# Reading a minibinder interface around an exposed phenylalanine

The feature that stands out at this site is a phenylalanine on a helix of the target, with its aromatic ring available to a partner. The target is the effector binding domain-containing protein of a bacterial transcription activator from Crenobacter luteus. The partner is a 68-residue helical minibinder. Every structure and every outcome described here was computed, not measured, so whether any of these designs really binds is unknown.

Target sequence: MQHKTVASQLVLFRRECLTIPQVAGFADRHCAAIRDEAARCGLAVAGPWIFVSHGLPDNPDQQYWVDFCLPVAPPLDASLADGAALKELEAFSCISETYKGKLADLFAAGYAPLLREAARAGEQLSGQSREVYWRWLGADSPDNCVEIQFGLSRR

Starting design: MSEKFKEFEKLIEKGDDESLEKAKELALELVKDSNASMPMKILYFLLAFYEGEQAKIILEAMADILKQ

A model of the two together, with the target as the first chain:
């Protein structure tokens, strides 16, 4: 478990209200749309995909809000980005753990150890979480690299 | 610790599919009874996606927190 502050970032994004089982389907569509928008607007990709959860659901049937985010460099010409879904993704004080492996084990081998350590340390979670996809080679690949982040409450 | 928690640990240790499903039911009661922290509530939610050994890993994490 690492404590860190992630700096604010300019991102292209799409927001969706969804359930956990729906994430993969929406991610495929929104990530494709975001890449097309970056190319159309001449925006240079500046970092890995970031999926922001605005409060995890209480059960698999409950919807929650997710932002699918792609960090981009500031546009060389601001007029080229007219109409683009750009925002500043806020700075983020968090705990983190990097998970390497197939998607099916993300919760048991990535989330659970981090949450156990957070609970034992008495960490106060804000409710926002993020997944940073440092490497994505498909759901069944043992070589995916995903950083799990839980926001900390301000005092 | 409660008799409910001791039964929970026994079910996890037994580890067969029937025992783990009963352990999931007890986990809900333990989360509700303890006014659980956000990490504990998230761990309980994650159980919905797993059976068998993966569910056992999450249940063991919950038991470790509750022993505190």
């Amino acid at each position: 478990m690492q404590h860190k502050t992630v700096a604010s970032q300019l991102v292209l994004f799409r927001r969706e209200c969804l359930t956990i089982p729906q994430v993969a389907g929406f991610a495929d569509r929104h990530c494709a749309a975001i890449r097309d928008e970056a190319a159309r607007c001449g925006l240079a990709v500046a970092g890995p995909w970031i999926f922001v959860s605005h409060g995890l659901p209480d059960n698999p049937d409950q919807q929650y809000w997710v932002d699918f985010c792609l960090p981009v460099a500031p546009p060389l010409d601001a007029s080229l980005a007219d109409g683009a879904a750009l925002k500043e993704l806020e700075a983020f004080s968090c705990i983190s753990e990097t998970y390497k492996g197939k998607l099916a084990d993300l919760f048991a081998a990535g989330y659970a150890p981090l949450l156990r350590e957070a609970a034992r340390a008495g960490e106060q979670l804000s409710g926002q979480s993020r997944e940073v996809y440092w490497r994505w080679l498909g759901a069944d690949s043992p070589d995916n690299c995903v950083e799990i982040q839980f926001g900390l409450s301000r005092r | 610790m409660s008799e409910k928690f001791k039964e929970f640990e026994k079910l996890i240790e037994k580890g067969d599919d029937e025992s783990l499903e009963k352990a999931k039911e007890l986990a809900l009661e333990l989360v509700k009874d303890s006014n659980a922290s956000m990490p504990m509530k998230i761990l309980y939610f994650l159980l919905a996606f797993y059976e068998g050994e993966q569910a056992k890993i999450i249940l063991e994490a919950m038991a470790d927190i509750l022993k505190q």

That phenylalanine is the target's Phe107. In the starting design, the binder's Leu46, Phe49 and Tyr50 all touched it. Leu46 and Phe49 lie on the binder's third helix, and Tyr50 in the loop that follows. Further along the third helix, Phe45 sat against a target loop running from Pro57 to Pro60, while Met38, Pro39, Ile42 and Leu43 covered a greasy patch around the target's Leu115 and Leu125. On the binder's fourth helix, Gln54 hydrogen-bonded to the target's Asp105, and Asp64 formed a salt bridge with the target's Arg116.

Each design below changed the running best, which at first was the starting design.

## Ile57 to Lys

Changing the binder's Ile57 to Lys left predicted binding about the same, so the running best stayed as it was. Ile57, on the fourth helix, had rested against the target's Ala108, and Lys57 made only slight contact there. One small alanine probably offers little for a side chain to gain or lose.

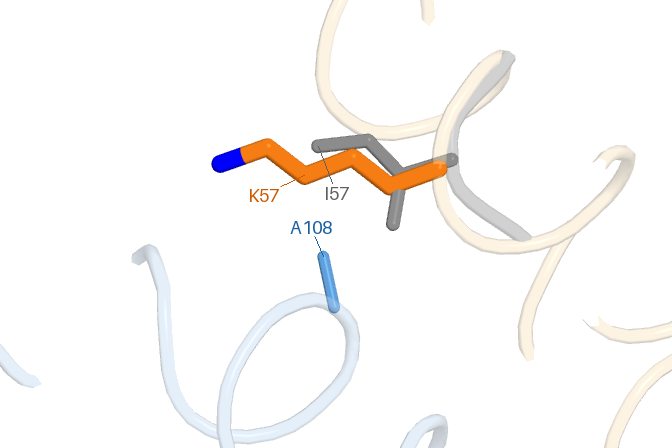
The binder's Ile57 to Lys, with the old side chain in gray, the new one in orange and the target's Ala108 in blue. Each close-up shows one of several predicted models, with close polar atoms joined by dashes; the description keeps to bonds found in a majority of the models.

## Ala61 to Pro

With Ala61 changed to Pro, the design was predicted to bind more weakly, and it was not carried forward. Ala61 sits on the fourth helix against the target's Arg116, and Pro61 kept that contact. The likelier problem is the backbone, since proline fits poorly within a helix. Some contacts elsewhere also disappeared, including Tyr50's hydrogen bond to the backbone of the target's Ala104.

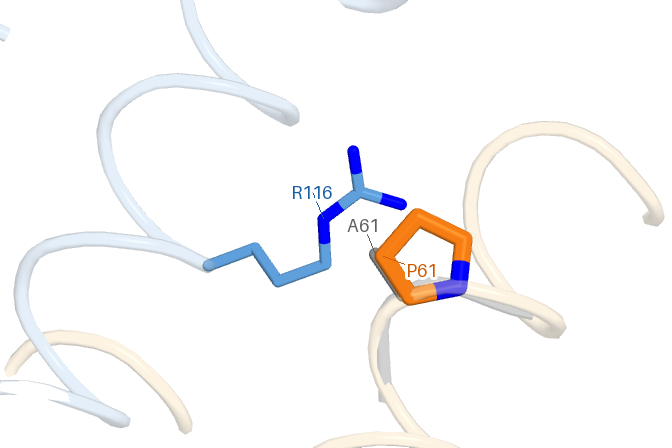
The binder's Ala61 to Pro beside the target's Arg116.

## Phe45 to Ser

Phe45 to Ser gave a design predicted to bind far more weakly, and the running best was kept. Phe45 had spread over the target's Ile20, Pro57, Asp58, Asn59 and Pro60. Ser45 touched only Asp58 and hydrogen-bonded to the backbone of Pro57. That one polar contact probably did not repay the lost surface.

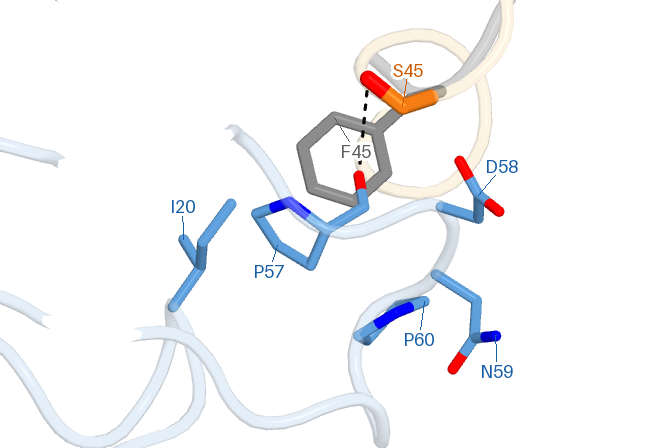
The binder's Phe45 to Ser near the target's Ile20 and its loop from Pro57 to Pro60.

## Gln54 to Trp

Replacing Gln54 with Trp was predicted to weaken binding by a large margin, and the change was dropped. Gln54, near the start of the fourth helix, had hydrogen-bonded to Asp105 and to the backbone of Ala104 on the target. Trp54 kept the Asp105 bond and gained contact with Ala109, but lost the bond to Ala104. Its bulk may also have disturbed the neighborhood, as Ile57 and Ile65 each lost a contact.

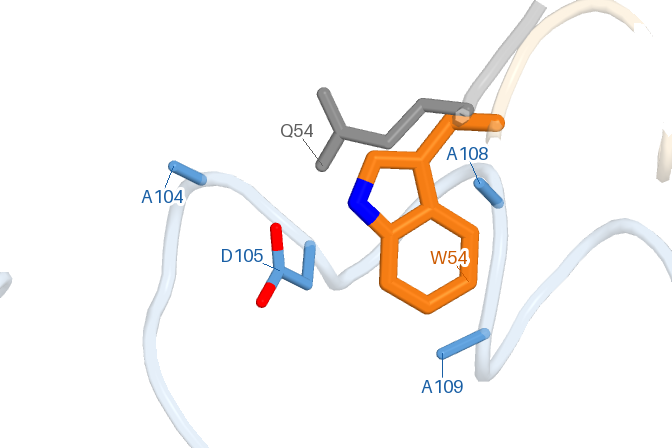
The binder's Gln54 to Trp among the target's Ala104, Asp105, Ala108 and Ala109.

## Leu46 to Phe with Phe49 to Gln

This design carried two changes, Leu46 to Phe and Phe49 to Gln, and was predicted to bind far more weakly than the running best, which stood. Phe46 held the contacts Leu46 had made with the target's Phe107 and Tyr111. Phe49 had reached Ile20, Pro21, Pro60 and Phe107, whereas Gln49 only grazed Pro60. Losing that greasy contact is a plausible cause, though the pair alone cannot divide the blame.

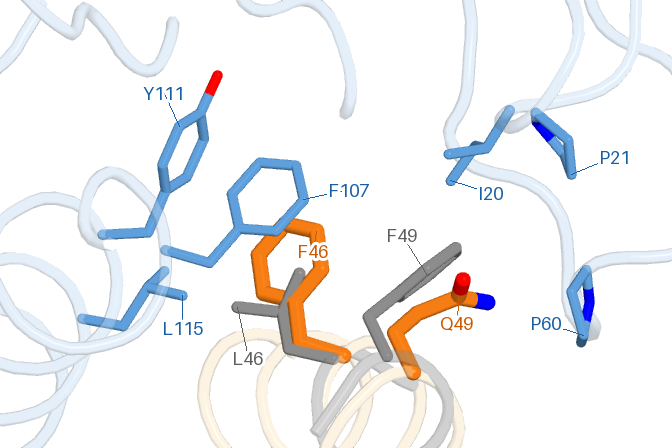
The binder's Leu46 to Phe and Phe49 to Gln, with the target's Ile20, Pro21, Pro60, Phe107, Tyr111 and Leu115.

## Leu46 to Phe

On its own, Leu46 to Phe was predicted to bind more tightly, and it became the new running best. Phe46 kept the target's Phe107 and Tyr111 and added Leu115, probably because the larger aromatic side chain covers more of this greasy surface. The result also clarifies the previous design: with Phe46 in place, it was the change of Phe49 to Gln that did the predicted harm.

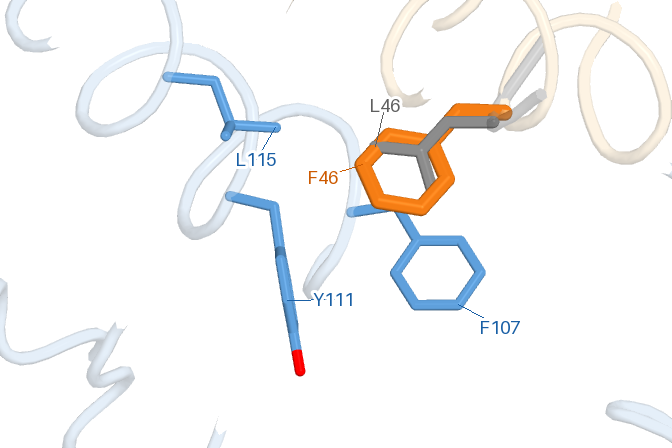
The binder's Leu46 to Phe against the target's Phe107, Tyr111 and Leu115.

## Tyr50 to Glu

Tyr50 to Glu was also predicted to tighten binding, and this design took over as the running best. The contacts at the position do not explain why. Tyr50 had hydrogen-bonded to the backbone of the target's Ala104, Phe107 and Ala108, and Glu50 kept only a contact with Phe107. Nearby, Phe45 and Phe46 both gained the target's Leu56, and Phe49 touched Pro21, so the benefit may have come through the neighbors.

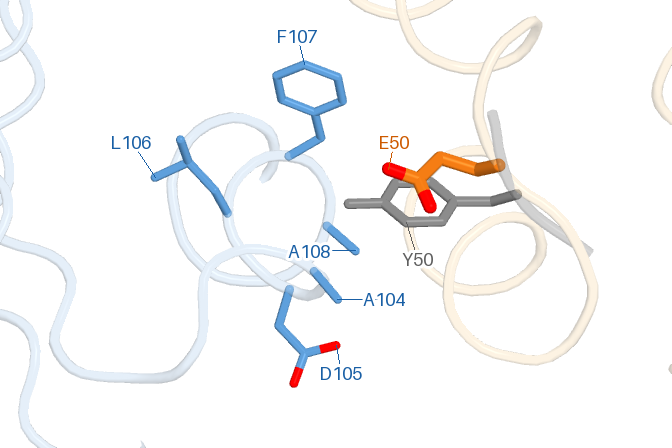
The binder's Tyr50 to Glu beside the target's helix from Ala104 to Ala108.

## Phe46 to His

When Phe46 became His, predicted binding was about the same, and the running best did not change. In that design, Phe46 touched the target's Leu56, Phe107 and Tyr111. His46 gave up Leu56 but kept the other two, perhaps because it is still an aromatic ring.

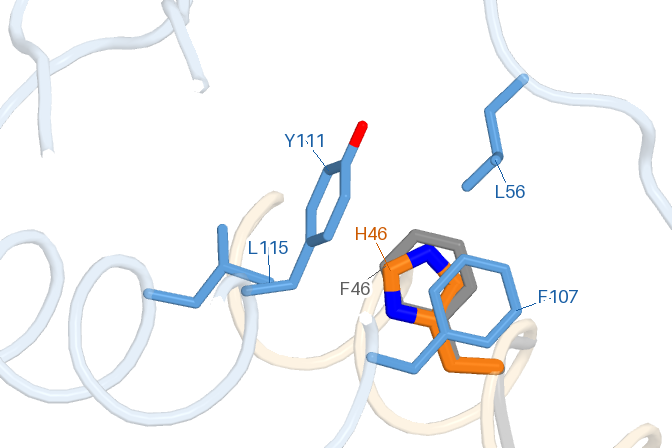
The binder's Phe46 to His with the target's Leu56, Phe107, Tyr111 and Leu115.

## Phe45 to Arg with Glu50 to Gln

Phe45 to Arg and Glu50 to Gln were made together, and the design was predicted to bind far more weakly; neither change was kept. Arg45 hydrogen-bonded to the target's Tyr64 and still touched Ile20 and Pro57, but it lost Leu56, Asn59 and Pro60. Gln50 stayed against Phe107, as Glu50 had. The lost loop contacts point toward Arg45, though nothing here separates the two changes.

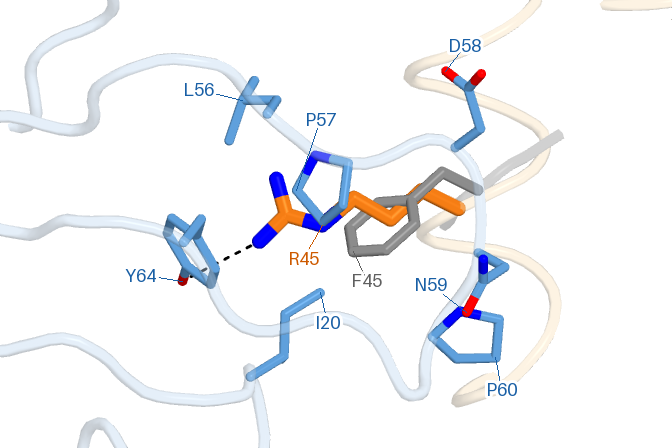
The binder's Phe45 to Arg near the target's Ile20, Tyr64 and its loop from Leu56 to Pro60.

## Gln54 to Trp, in the newer background

Gln54 to Trp came up again, now alongside Phe46 and Glu50, and was again predicted to bind more weakly, so Gln54 remained. Trp54 kept both the hydrogen bond to the target's Asp105 and the contact with Ala108. The contacts therefore do not account for the loss, although a side chain this large may simply fit badly.

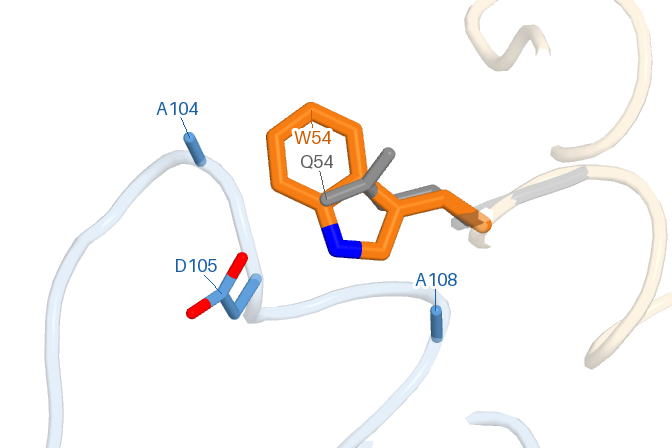
The binder's Gln54 to Trp, set against the target's Ala104, Asp105 and Ala108.

## Ala61 to Gly

Ala61 to Gly was predicted to weaken binding, and the running best held. Gly61 nearly lost touch with the target's Arg116. Glycine also tends to loosen a helix, so this result, like the one for proline, fits a position that needs a good helix former.

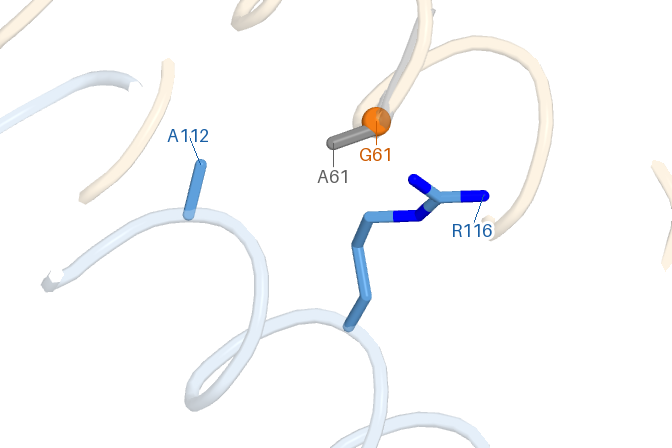
The binder's Ala61 to Gly near the target's Ala112 and Arg116.

## Phe46 to Ala

Phe46 to Ala produced a design predicted to bind far more weakly, and it was set aside. Ala46 still reached the target's Phe107 but no longer touched Leu56 or Tyr111. The small side chain probably left much of the greasy surface uncovered.

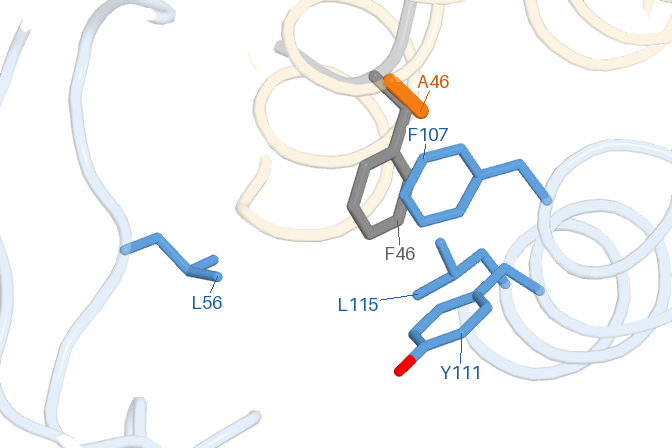
The binder's Phe46 to Ala with the target's Leu56, Phe107, Tyr111 and Leu115.

## Leu43 to Ile

Leu43 to Ile, on the third helix, was predicted to bind more weakly and was not adopted. Leu43 had touched the target's Ala112 and Leu115, and Ile43 kept only Leu115. The two side chains are equally greasy, so their difference in shape is the likelier reason.

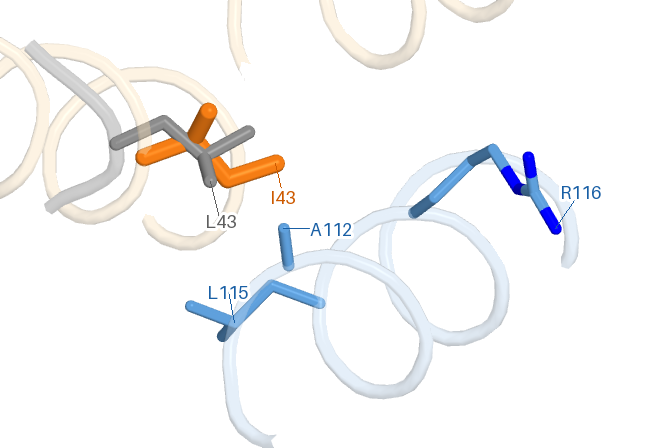
The binder's Leu43 to Ile beside the target's Ala112, Leu115 and Arg116.

## Phe46 to Gly with Phe49 to Ala

Changing Phe46 to Gly and Phe49 to Ala together was predicted to weaken binding greatly, and both phenylalanines stayed. Gly46 barely met the target's Phe107, and Ala49 had no steady contact with the target at all. Two large aromatic side chains were gone, which probably explains the drop, but the share owed to each is unknown.

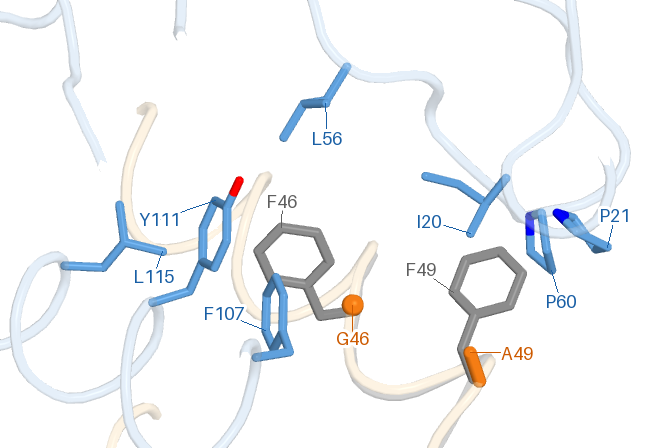
The binder's Phe46 to Gly and Phe49 to Ala, with target residues including Ile20, Phe107 and Tyr111.

## Glu50 to Arg

Glu50 to Arg scarcely altered predicted binding, and the running best was retained. Arg50 still touched the target's Phe107 and added a hydrogen bond to the backbone of Ala104. Since opposite charges did about equally well, the sign of the charge seems to matter little here.

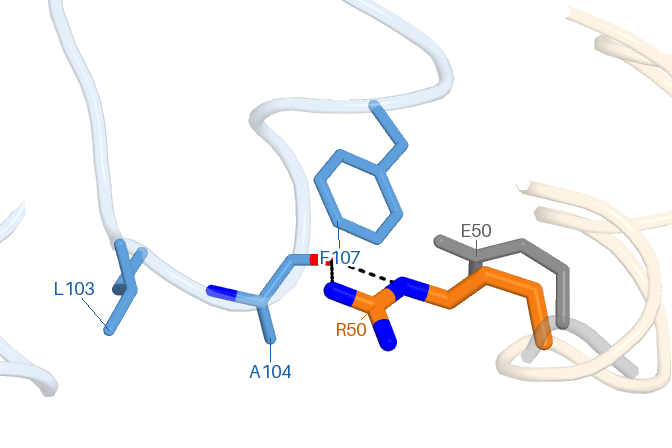
The binder's Glu50 to Arg near the target's Leu103, Ala104 and Phe107.

## Phe46 to Lys with Phe49 to Leu

Phe46 to Lys and Phe49 to Leu, tried as a pair, were predicted to bind far more weakly, and neither was kept. Lys46 still reached the target's Phe107 and Tyr111 but lost Leu56. Leu49 held Ile20, Pro21 and Phe107 but lost Pro60. Both aromatic rings were missing, a likely cause, though the changes cannot be told apart.

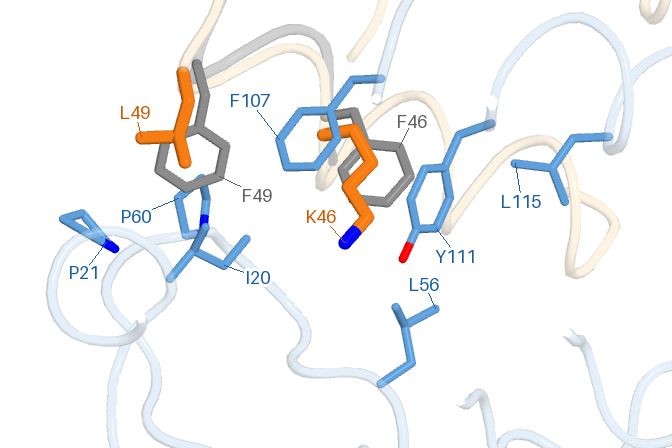
The binder's Phe46 to Lys and Phe49 to Leu, with target residues including Ile20, Pro60, Phe107 and Tyr111.

## Ile57 to Val

Ile57 to Val was predicted to bind about as tightly as the running best, which was left unchanged. Val57 kept the contact with the target's Ala108. Along with the lysine result, this suggests a tolerant position.

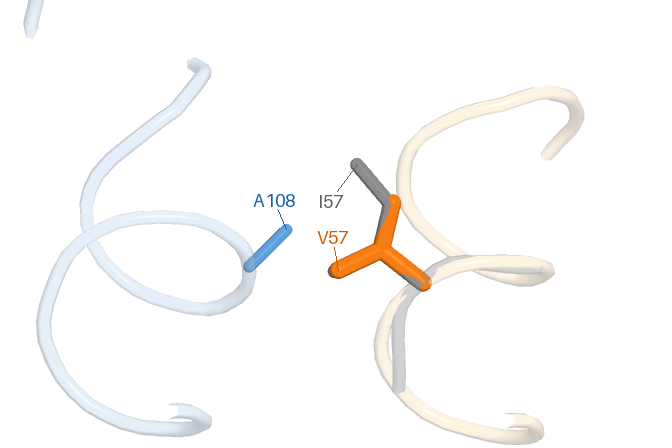
The binder's Ile57 to Val against the target's Ala108.

## Met38 to Gln

With Met38 changed to Gln, predicted binding was again level with the running best, and Met38 stayed. Met38, on the third helix, had touched the target's Leu125 and Gly127. Gln38 lost Gly127 but kept Leu125 and hydrogen-bonded to its backbone, a polar gain that may have offset the loss.

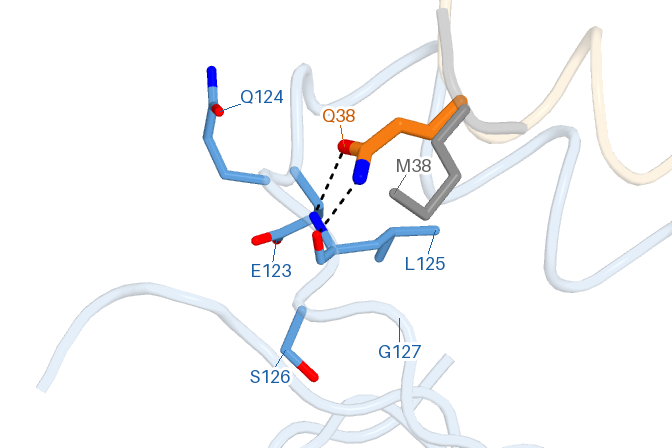
The binder's Met38 to Gln beside the target's loop from Glu123 to Gly127.

## Phe45 to Thr with Gln54 to Asn

Phe45 to Thr and Gln54 to Asn, made together, were predicted to bind more tightly, and the design became the running best. Thr45 gave up Phe45's contacts with the target's Ile20, Leu56 and Pro60, but hydrogen-bonded to the backbone of Pro57, Asp58 and Asn59. Asn54 kept the bond to Asp105 and added one to the backbone of Ala104. These added polar contacts may explain the gain, but neither change was tested alone.

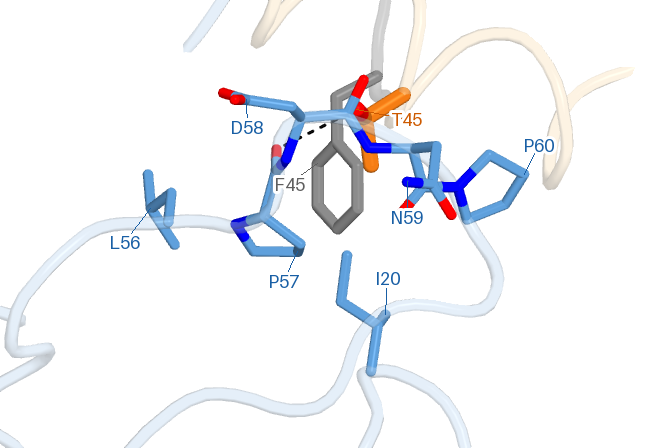
The binder's Phe45 to Thr with the target's Ile20 and its loop from Leu56 to Pro60.

## The best design

That last design was the best of the run, predicted to bind far more tightly than the starting design. It differs from the start by Phe45 to Thr, Leu46 to Phe, Tyr50 to Glu and Gln54 to Asn.

Final design: MSEKFKEFEKLIEKGDDESLEKAKELALELVKDSNASMPMKILYTFLAFEEGENAKIILEAMADILKQ

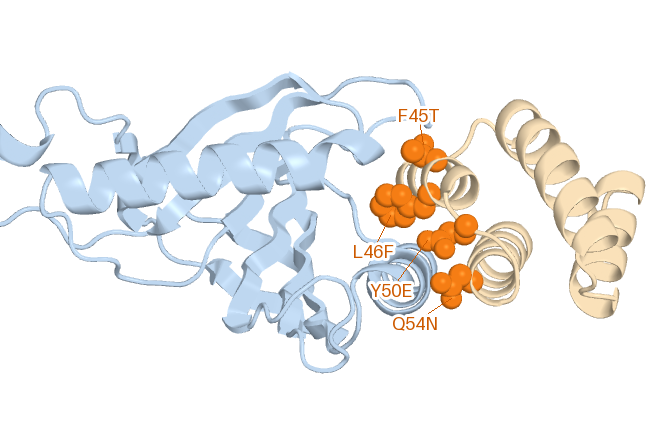
The whole final complex, with the target in pale blue, the binder in pale orange and the side chains that differ from the start as orange spheres.

## What this target wants from a binder

The predictions favor a greasy, aromatic center around the target's Phe107. At binder position 46, Phe was better than Leu, His was about equal to Phe, and Ala was far worse. Position 49 also favors Phe: Gln was harmful beside Phe46, while Ala and Leu failed only in company with changes at 46, so their own effects remain uncertain.

Against the target's loop from Pro57 to Pro60, position 45 seems to need either broad contact, as with Phe, or several hydrogen bonds to the backbone, as with Thr. Ser was far weaker in the starting background. Arg and Thr were each tested with a second change, so the verdict on both is provisional.

At position 54, facing the target's Asp105, a modest polar side chain such as Gln or Asn looks suitable, with Asn's own contribution unproven. Trp is best avoided, having been predicted weaker in both backgrounds. Position 43 favors Leu over Ile, and position 61 favors Ala over the helix-disturbing Pro and Gly.

Other positions leave room for choice. Position 57 accepted Ile, Val or Lys, position 38 accepted Met or Gln, and position 50 did as well with Arg as with Glu, both apparently preferable to the original Tyr. The salt bridge between the binder's Asp64 and the target's Arg116 was present at the start and at the end, but no change tested it, so keeping it is sensible rather than shown to be necessary.